# Editing a minibinder against a YceI family protein

The target was a YceI family protein from Cytophagales, possibly a single domain of it, and the binder was a three-helix miniprotein of 65 residues. All structures and binding outcomes here were computed, not measured.

Target sequence: MKLKETIFTILMLLMFLGTQAQDSKFFTKDSYAKFYSEAPLENIEAHNEQVQSIIDIAKNDVVISMPITGFTFEKSLMQEHFNENYMESDKFPKAEFQGVYTSATPIDMSKNTTYEVMVKGNLTIHGVTKSISTKGYIKVENNTLIATTTFFVKVADYKIEIPRISFKNIAEEVEVSVELKYQPFKS

Starting design: MTKEEKNEKALKLMKEVKEFLKDNGKGSYLPVFILYALSQLKDNGFFDNDEEYEEFKKRAEKLLD

Backbone model:
Amino acid sequence: MKLKETIFTILMLLMFLGTQAQDSKFFTKDSYAKFYSEAPLENIEAHNEQVQSIIDIAKNDVVISMPITGFTFEKSLMQEHFNENYMESDKFPKAEFQGVYTSATPIDMSKNTTYEVMVKGNLTIHGVTKSISTKGYIKVENNTLIATTTFFVKVADYKIEIPRISFKNIAEEVEVSVELKYQPFKS
Amino acid sequence: MTKEEKNEKALKLMKEVKEFLKDNGKGSYLPVFILYALSQLKDNGFFDNDEEYEEFKKRAEKLLD
């Protein structure tokens, strides 16, 4: 059984290299994420333009990765606190998602339209993995894909501690928005 | 095949994916390809537990260097 599983896994990696397997895969390495949190003294907003992803529209698989140090803040002191005190980016350098999506109909690259999807998978932040499910949209436009979602994250669920000596109160939930602009692998 | 031997074979295949990407002008996509390969291995039961996965992931991510 383990030999069959090993051979199967090796074959799956080799299938990724096959020309037909590449036709269903779309990639990005410089897409976008934002988070926003209301706080009594000031609202907190950060932007990340180093978001990477692969989507496979034949298998409905999606993976997303972004460096925590890729988040930029208007105030450099807040950015320093985010990395050193909140996220501990030296220890936990990335936020990652691994999951699947479902849609009512298969994605048809021949028609410029938008699909509503449900995305389900494992979100890892600050070394903590949680299963999430959220609505998203996949837009087909001229042989490219644009995927978007907005969802909420409770910071306590990921063991993110906000020091009391910081005067600002971070909301229990932050709003996360992601926009993925994919290109075909063979382009 | 031992755990170490299967992991070394998978890393060797990932090195071949790296060379394939470079030969096709797609080297800048290597980070997300590594994550995709890790996801496929995990979903297909390649790892016995999360600790083996995380150790392998650290080794695989060294291909970015």

The binder's second helix lay across the target's strands, with Tyr29, Val32, Phe33, Leu35 and Tyr36 covering a patch that included target Phe27, Ile54 and Val63. Its first helix met the target's N-terminal helical region and Phe185. From its third helix, Tyr53 hydrogen-bonded to target Gln98, while Lys57 and Glu61 formed salt bridges with target Glu96 and Lys94, respectively.

Each trial was compared with the best design so far, called the working design.

## Trial 1: N24R

Binder Asn24, in the first helix, had no steady contact with the target. Introducing N24R increased the predicted affinity, and the edit was carried forward. Arg24 made no steady contact either, so the interface did not explain the gain. Arginine generally suits a helix better than asparagine, which may have helped.

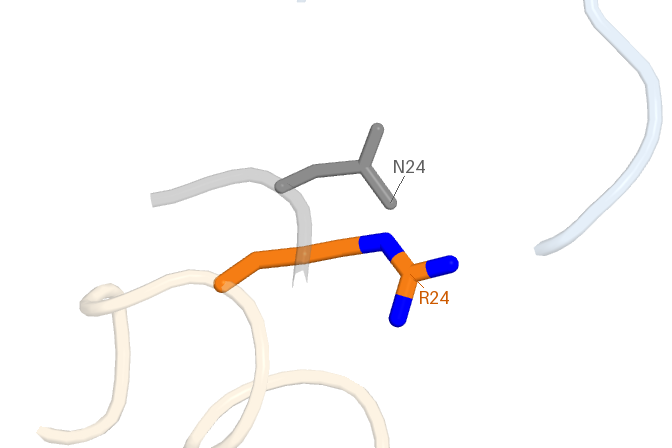
N24R, with the old side chain in gray and the new in orange; target residues, blue in these close-ups, are too distant to appear here. Throughout, dashed lines are the polar contacts of just the one model drawn; the text goes by what most predictions agree on, which may be fewer bonds.

## Trial 2: M1P

Binder Met1 sat at the start of the chain, without a lasting target contact. Grafting M1P onto the working design left its modelled grip about the same, and the edit was set aside. Proline also stayed unengaged, suggesting that this terminus mattered little.

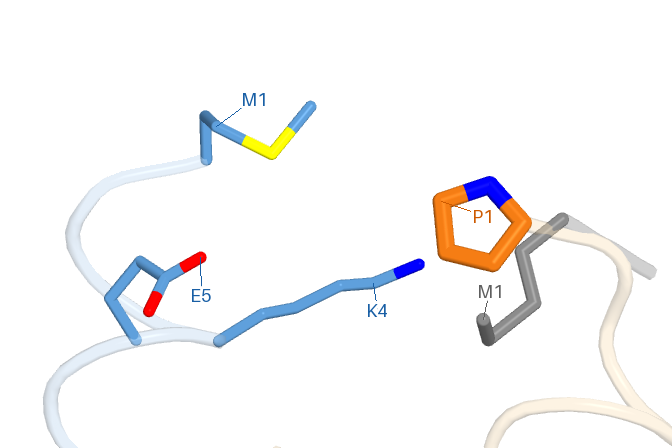
M1P, with target Met1, Lys4 and Glu5.

## Trial 3: Y29V

Binder Tyr29, in the second helix, rested against target Phe27, Thr28 and Lys29. The computed effect of Y29V was roughly neutral, so tyrosine stayed. Valine still reached Phe27 and Lys29, but not Thr28. The binder shifted, its Ser39 gaining a hydrogen bond to target Gln98 and its Pro31 leaving target Gln52. These changes may have offset one another.

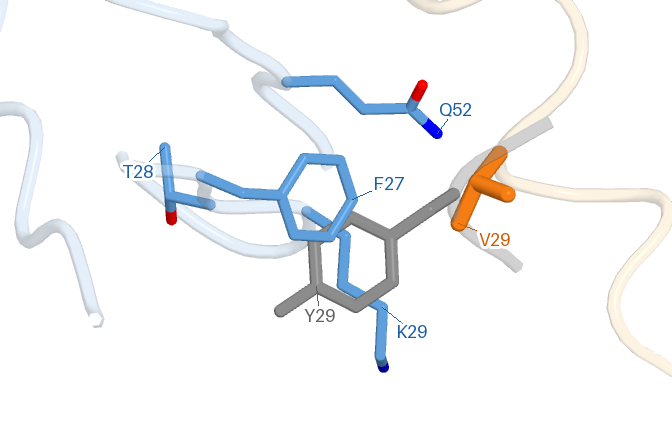
Y29V, with target Phe27, Thr28, Lys29 and Gln52.

## Trial 4: E16A+E61D

Binder Glu16, in the first helix, had no regular target partner. Binder Glu61, in the third, paired with target Lys94 while lying near the like-charged Glu96. With E16A+E61D the predicted hold became tighter, and both edits were kept.

Ala16 made no steady contact, and Asp61 had the same attractive and repulsive neighbours as the glutamate. The only addition was a like-charge approach of binder Lys57 to target Lys94, so the contacts offered no explanation. Neither edit was tried alone, and the credit could not be divided.

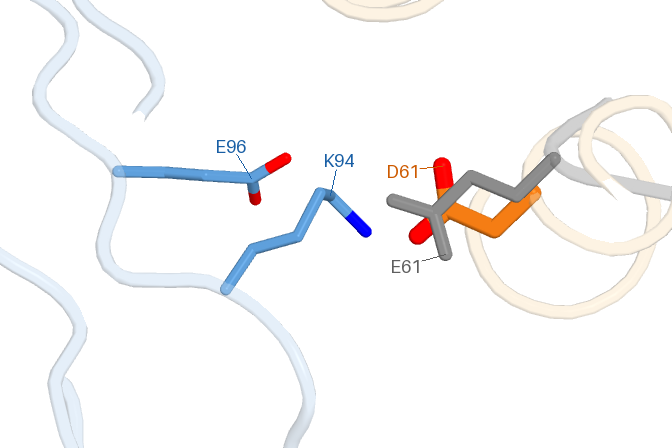
E61D, with target Lys94 and Glu96.

## Trial 5: S28D

Binder Ser28, early in the second helix, hydrogen-bonded to target Gln52 through a backbone contact. The S28D variant gained predicted affinity and became the working design.

Asp28 preserved that bond, settled against target Lys29 and formed a salt bridge with it. Elsewhere, binder Leu21 gained contact with target Phe185, while binder Phe20 lost target Leu17. The new charge pair was the likeliest source of the gain, since aspartate could complement the lysine as neutral serine could not.

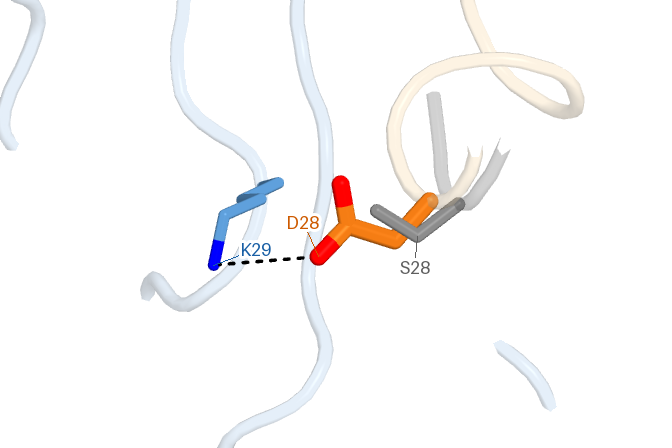
S28D, with target Lys29.

## Trial 6: L41V

Binder Leu41, in the second helix, leaned on Ile7 in the target's N-terminal helix. Introducing L41V decreased the predicted affinity, and leucine was retained. Valine had no steady target contact. It was probably too short to reach Ile7, and its branching next to the backbone is also less suited to a helix.

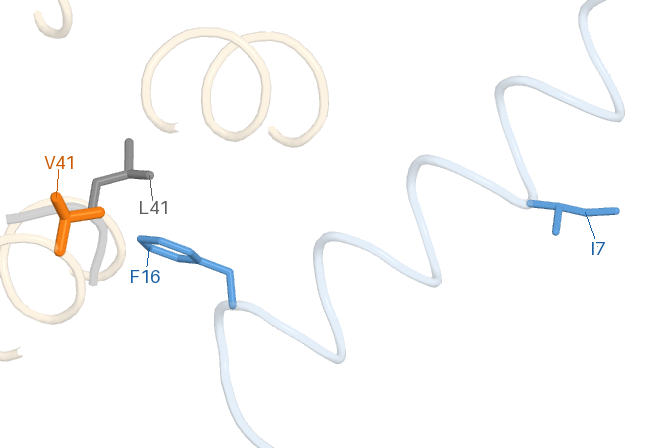
L41V, with target Ile7 and Phe16.

## Trial 7: Y29V+Y53F

Binder Tyr29 touched target Phe27, Thr28 and Lys29, while binder Tyr53 hydrogen-bonded to target Gln98. Grafting Y29V+Y53F onto the working design loosened its modelled grip, and the pair was dropped.

Val29 again missed Thr28, and Phe53 lay against Gln98 without a hydrogen bond. In the shifted pose, binder Phe20 and Phe33 picked up target Leu17 and Phe16, but binder Leu21 and Lys26 both left target Phe185, and Asp28 no longer nestled against target Lys29. Y29V alone had been neutral, casting suspicion on Y53F, though that was on an earlier working design.

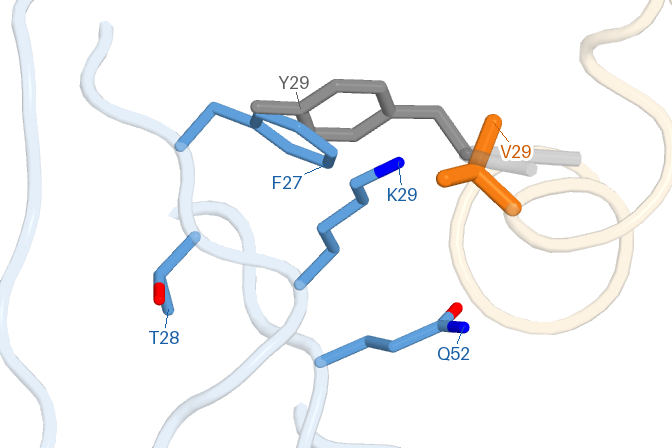
Y29V, with target Phe27, Thr28, Lys29 and Gln52.

## Trial 8: K9M

Binder Lys9, in the first helix, did not consistently touch the target. K9M was predicted to be about neutral for binding and was not adopted. Methionine only grazed target Ile10, while binder Ser39 lost contact with target Gln98. So glancing a hydrophobic contact probably buried too little surface to matter.

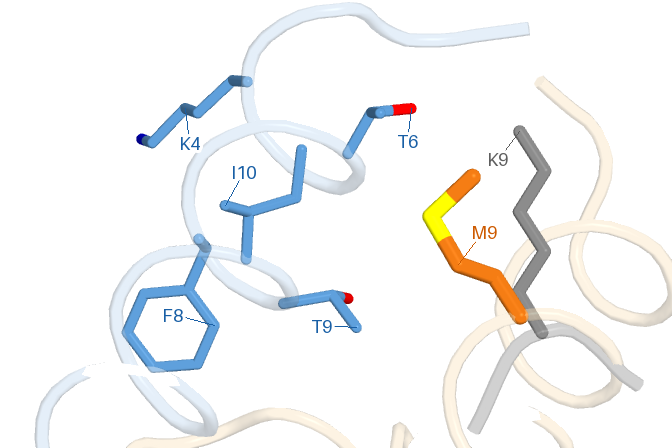
K9M, with target Lys4, Thr6, Phe8, Thr9 and Ile10.

## Trial 9: L38A+K42Q

In the binder's second helix, Leu38 brushed target Gln98 and Lys42 brushed target Asn122. With L38A+K42Q the computed hold became far looser, and both edits were discarded.

Ala38 had no steady contact, whereas Gln42 hydrogen-bonded to Gln98. The binder moved, bringing its Phe33 and Tyr36 onto target Phe16 and its Tyr53 against Gln98, while its Leu35 came away from Gln98. Leu38 may have supported the binder's own fold, but neither edit was isolated. The new hydrogen bond did not rescue the pair.

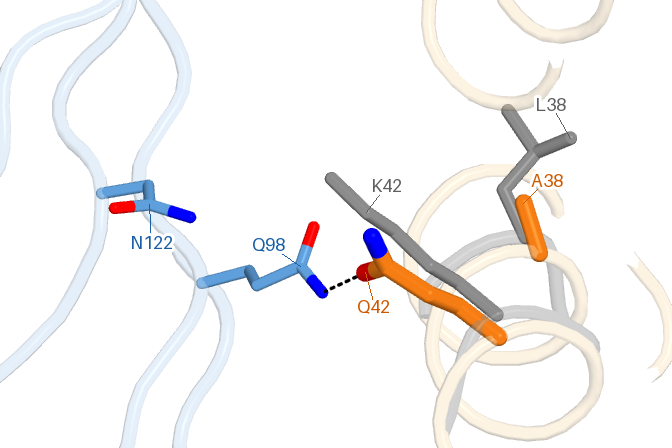
L38A+K42Q, with target Gln98 and Asn122.

## Trial 10: K58A

Binder Lys58, in the third helix, had no persistent target contact. The K58A variant lost predicted affinity and was rejected. Alanine made no steady contact either, leaving the loss unexplained by the interface.

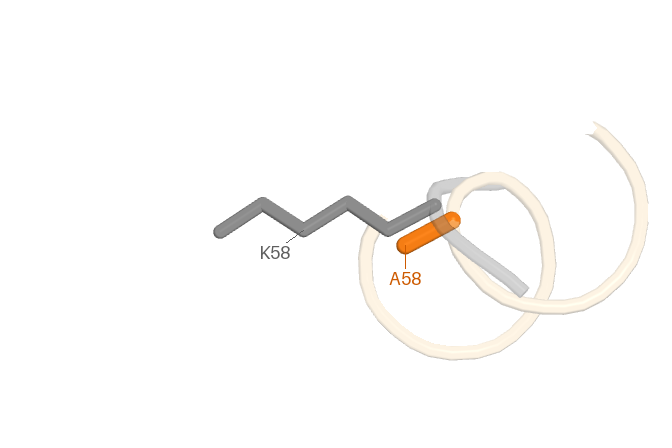
K58A, with no target residue near enough to be drawn.

## Trial 11: F33I

Binder Phe33, in the second helix, fitted against target Phe27, Ile54 and Phe185. Introducing F33I lowered the predicted affinity, so phenylalanine stayed. Isoleucine kept Phe27 and reached target Leu17, but lost Ile54 and Phe185. Binder Leu21 also left Phe185. Being hydrophobic was apparently insufficient here, and the broad ring was probably needed to span the patch.

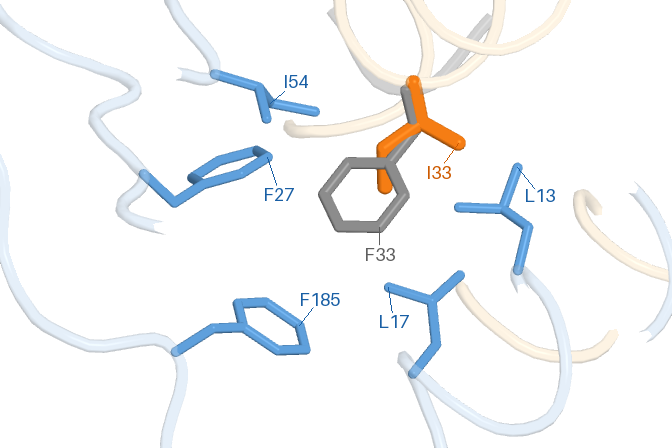
F33I, with target Leu13, Leu17, Phe27, Ile54 and Phe185.

## Trial 12: Y53F

Binder Tyr53, in the third helix, hydrogen-bonded to target Gln98. Grafting Y53F alone onto the working design weakened its modelled grip, and it was not kept. Phenylalanine made only a faint contact with Gln98. Because the edit removed just the hydroxyl, the lost hydrogen bond was the probable cause, consistent with trial 7.

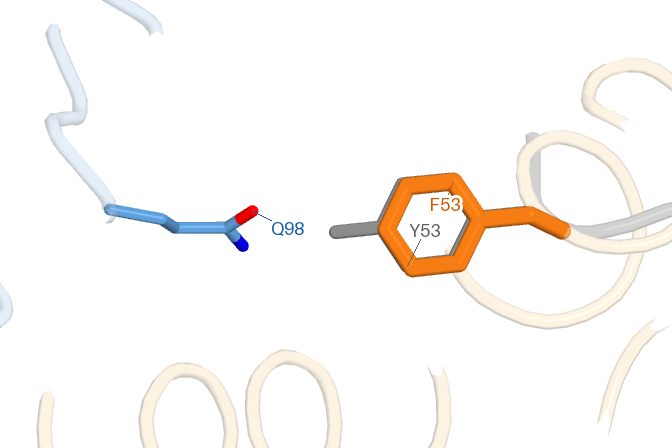
Y53F, with target Gln98.

## Trial 13: K26L

Binder Lys26, near the start of the second helix, lay against target Phe185. The computed effect of K26L was unfavorable, and lysine remained. Leucine still touched Phe185, but the pose changed, with binder Leu21 losing Phe185 and binder Leu13 gaining target Ile10. Lysine's long, flexible chain may have accommodated the ring better than branched leucine did.

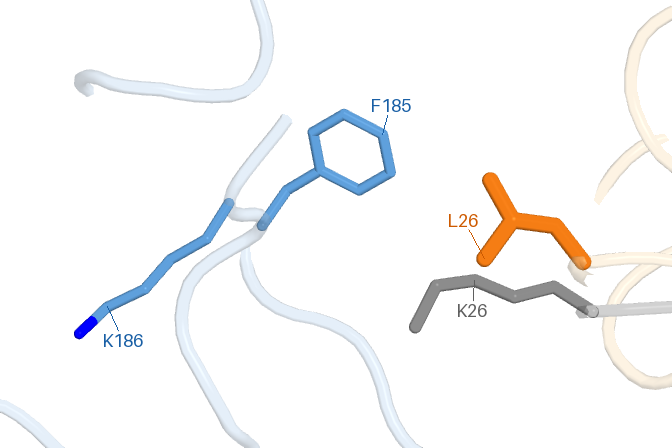
K26L, with target Phe185 and Lys186.

## Trial 14: L13Q

Binder Leu13, in the first helix, sat against target Phe8 and Leu11. With L13Q the predicted hold was much looser, and the edit was dropped.

Glutamine found no steady partner, and the binder shifted. Its Phe33 gained target Phe16, but its Leu21 left target Phe185 and its Asp28 lost the salt bridge to target Lys29. A polar amide probably suited this greasy surface poorly, and losing the anchor seemed to disturb distant contacts too.

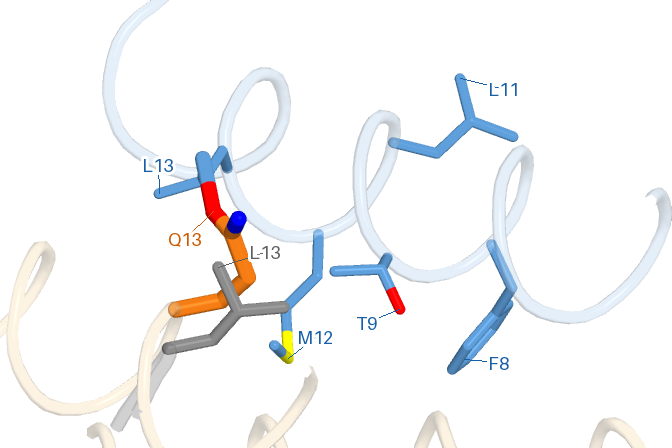
L13Q, with target Phe8, Thr9, Leu11, Met12 and Leu13.

## Trial 15: Q40K

Binder Gln40, in the second helix, touched target Ile10 and hydrogen-bonded to target Lys59 and Asp61. The Q40K variant roughly matched the working design in predicted affinity, so glutamine stayed. In a shifted pose, lysine formed a salt bridge with target Asp61 but gave up Ile10 and Lys59. The charge pair seemed only to replace what was lost.

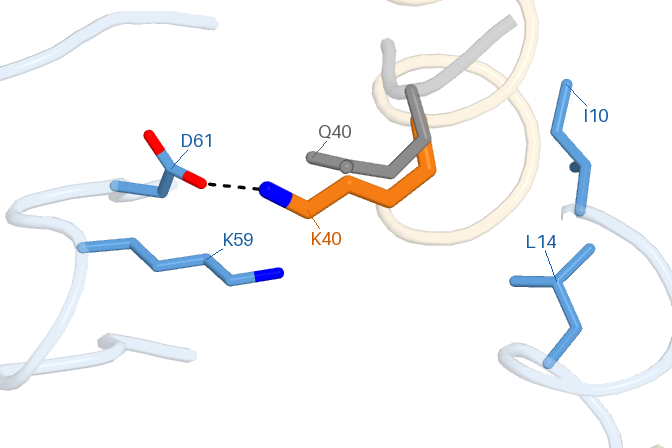
Q40K, with target Ile10, Leu14, Lys59 and Asp61.

## The final design

The best design overall came from trial 5 and carried E16A+N24R+S28D+E61D. It was predicted to bind far better than the starting design, with a confidently modelled interface.

Final design: MTKEEKNEKALKLMKAVKEFLKDRGKGDYLPVFILYALSQLKDNGFFDNDEEYEEFKKRADKLLD

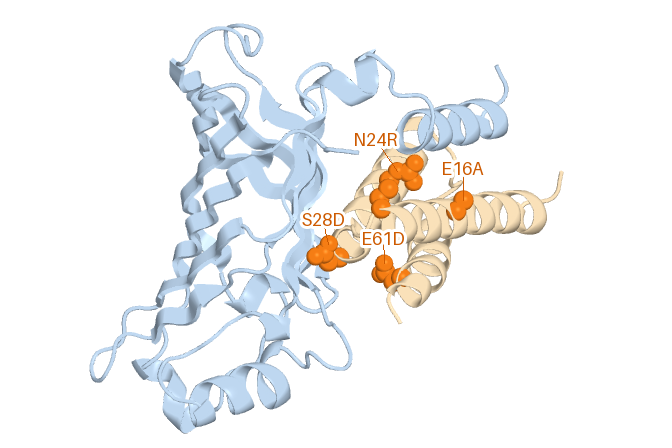
The final complex, with the target in pale blue, the binder in pale orange and the side chains that differ from the start as orange spheres.

## What this target wants from a binder

The predictions favored hydrophobic side chains with enough reach: binder Leu13 against target Phe8 and Leu11, Leu41 against target Ile7, and the ring of Phe33 across target Phe27, Ile54 and Phe185. Binder Val32, Leu35 and Tyr36 also covered the target's strands, but were never varied.

Around these, the models favored an acid at binder position 28 facing target Lys29, a tyrosine hydroxyl at 53 for target Gln98, and lysine over leucine at 26. Binder positions 29 and 40 tolerated valine and lysine, respectively, without benefit. Arg24 and the Ala16 and Asp61 pair were favored for reasons the contacts did not reveal.

The predictions argued against making binder position 13 polar, shrinking 33 or 41, removing the hydroxyl at 53, replacing Lys58 with alanine, or combining L38A+K42Q. A new polar contact was most promising when it added to the existing ones without displacing them.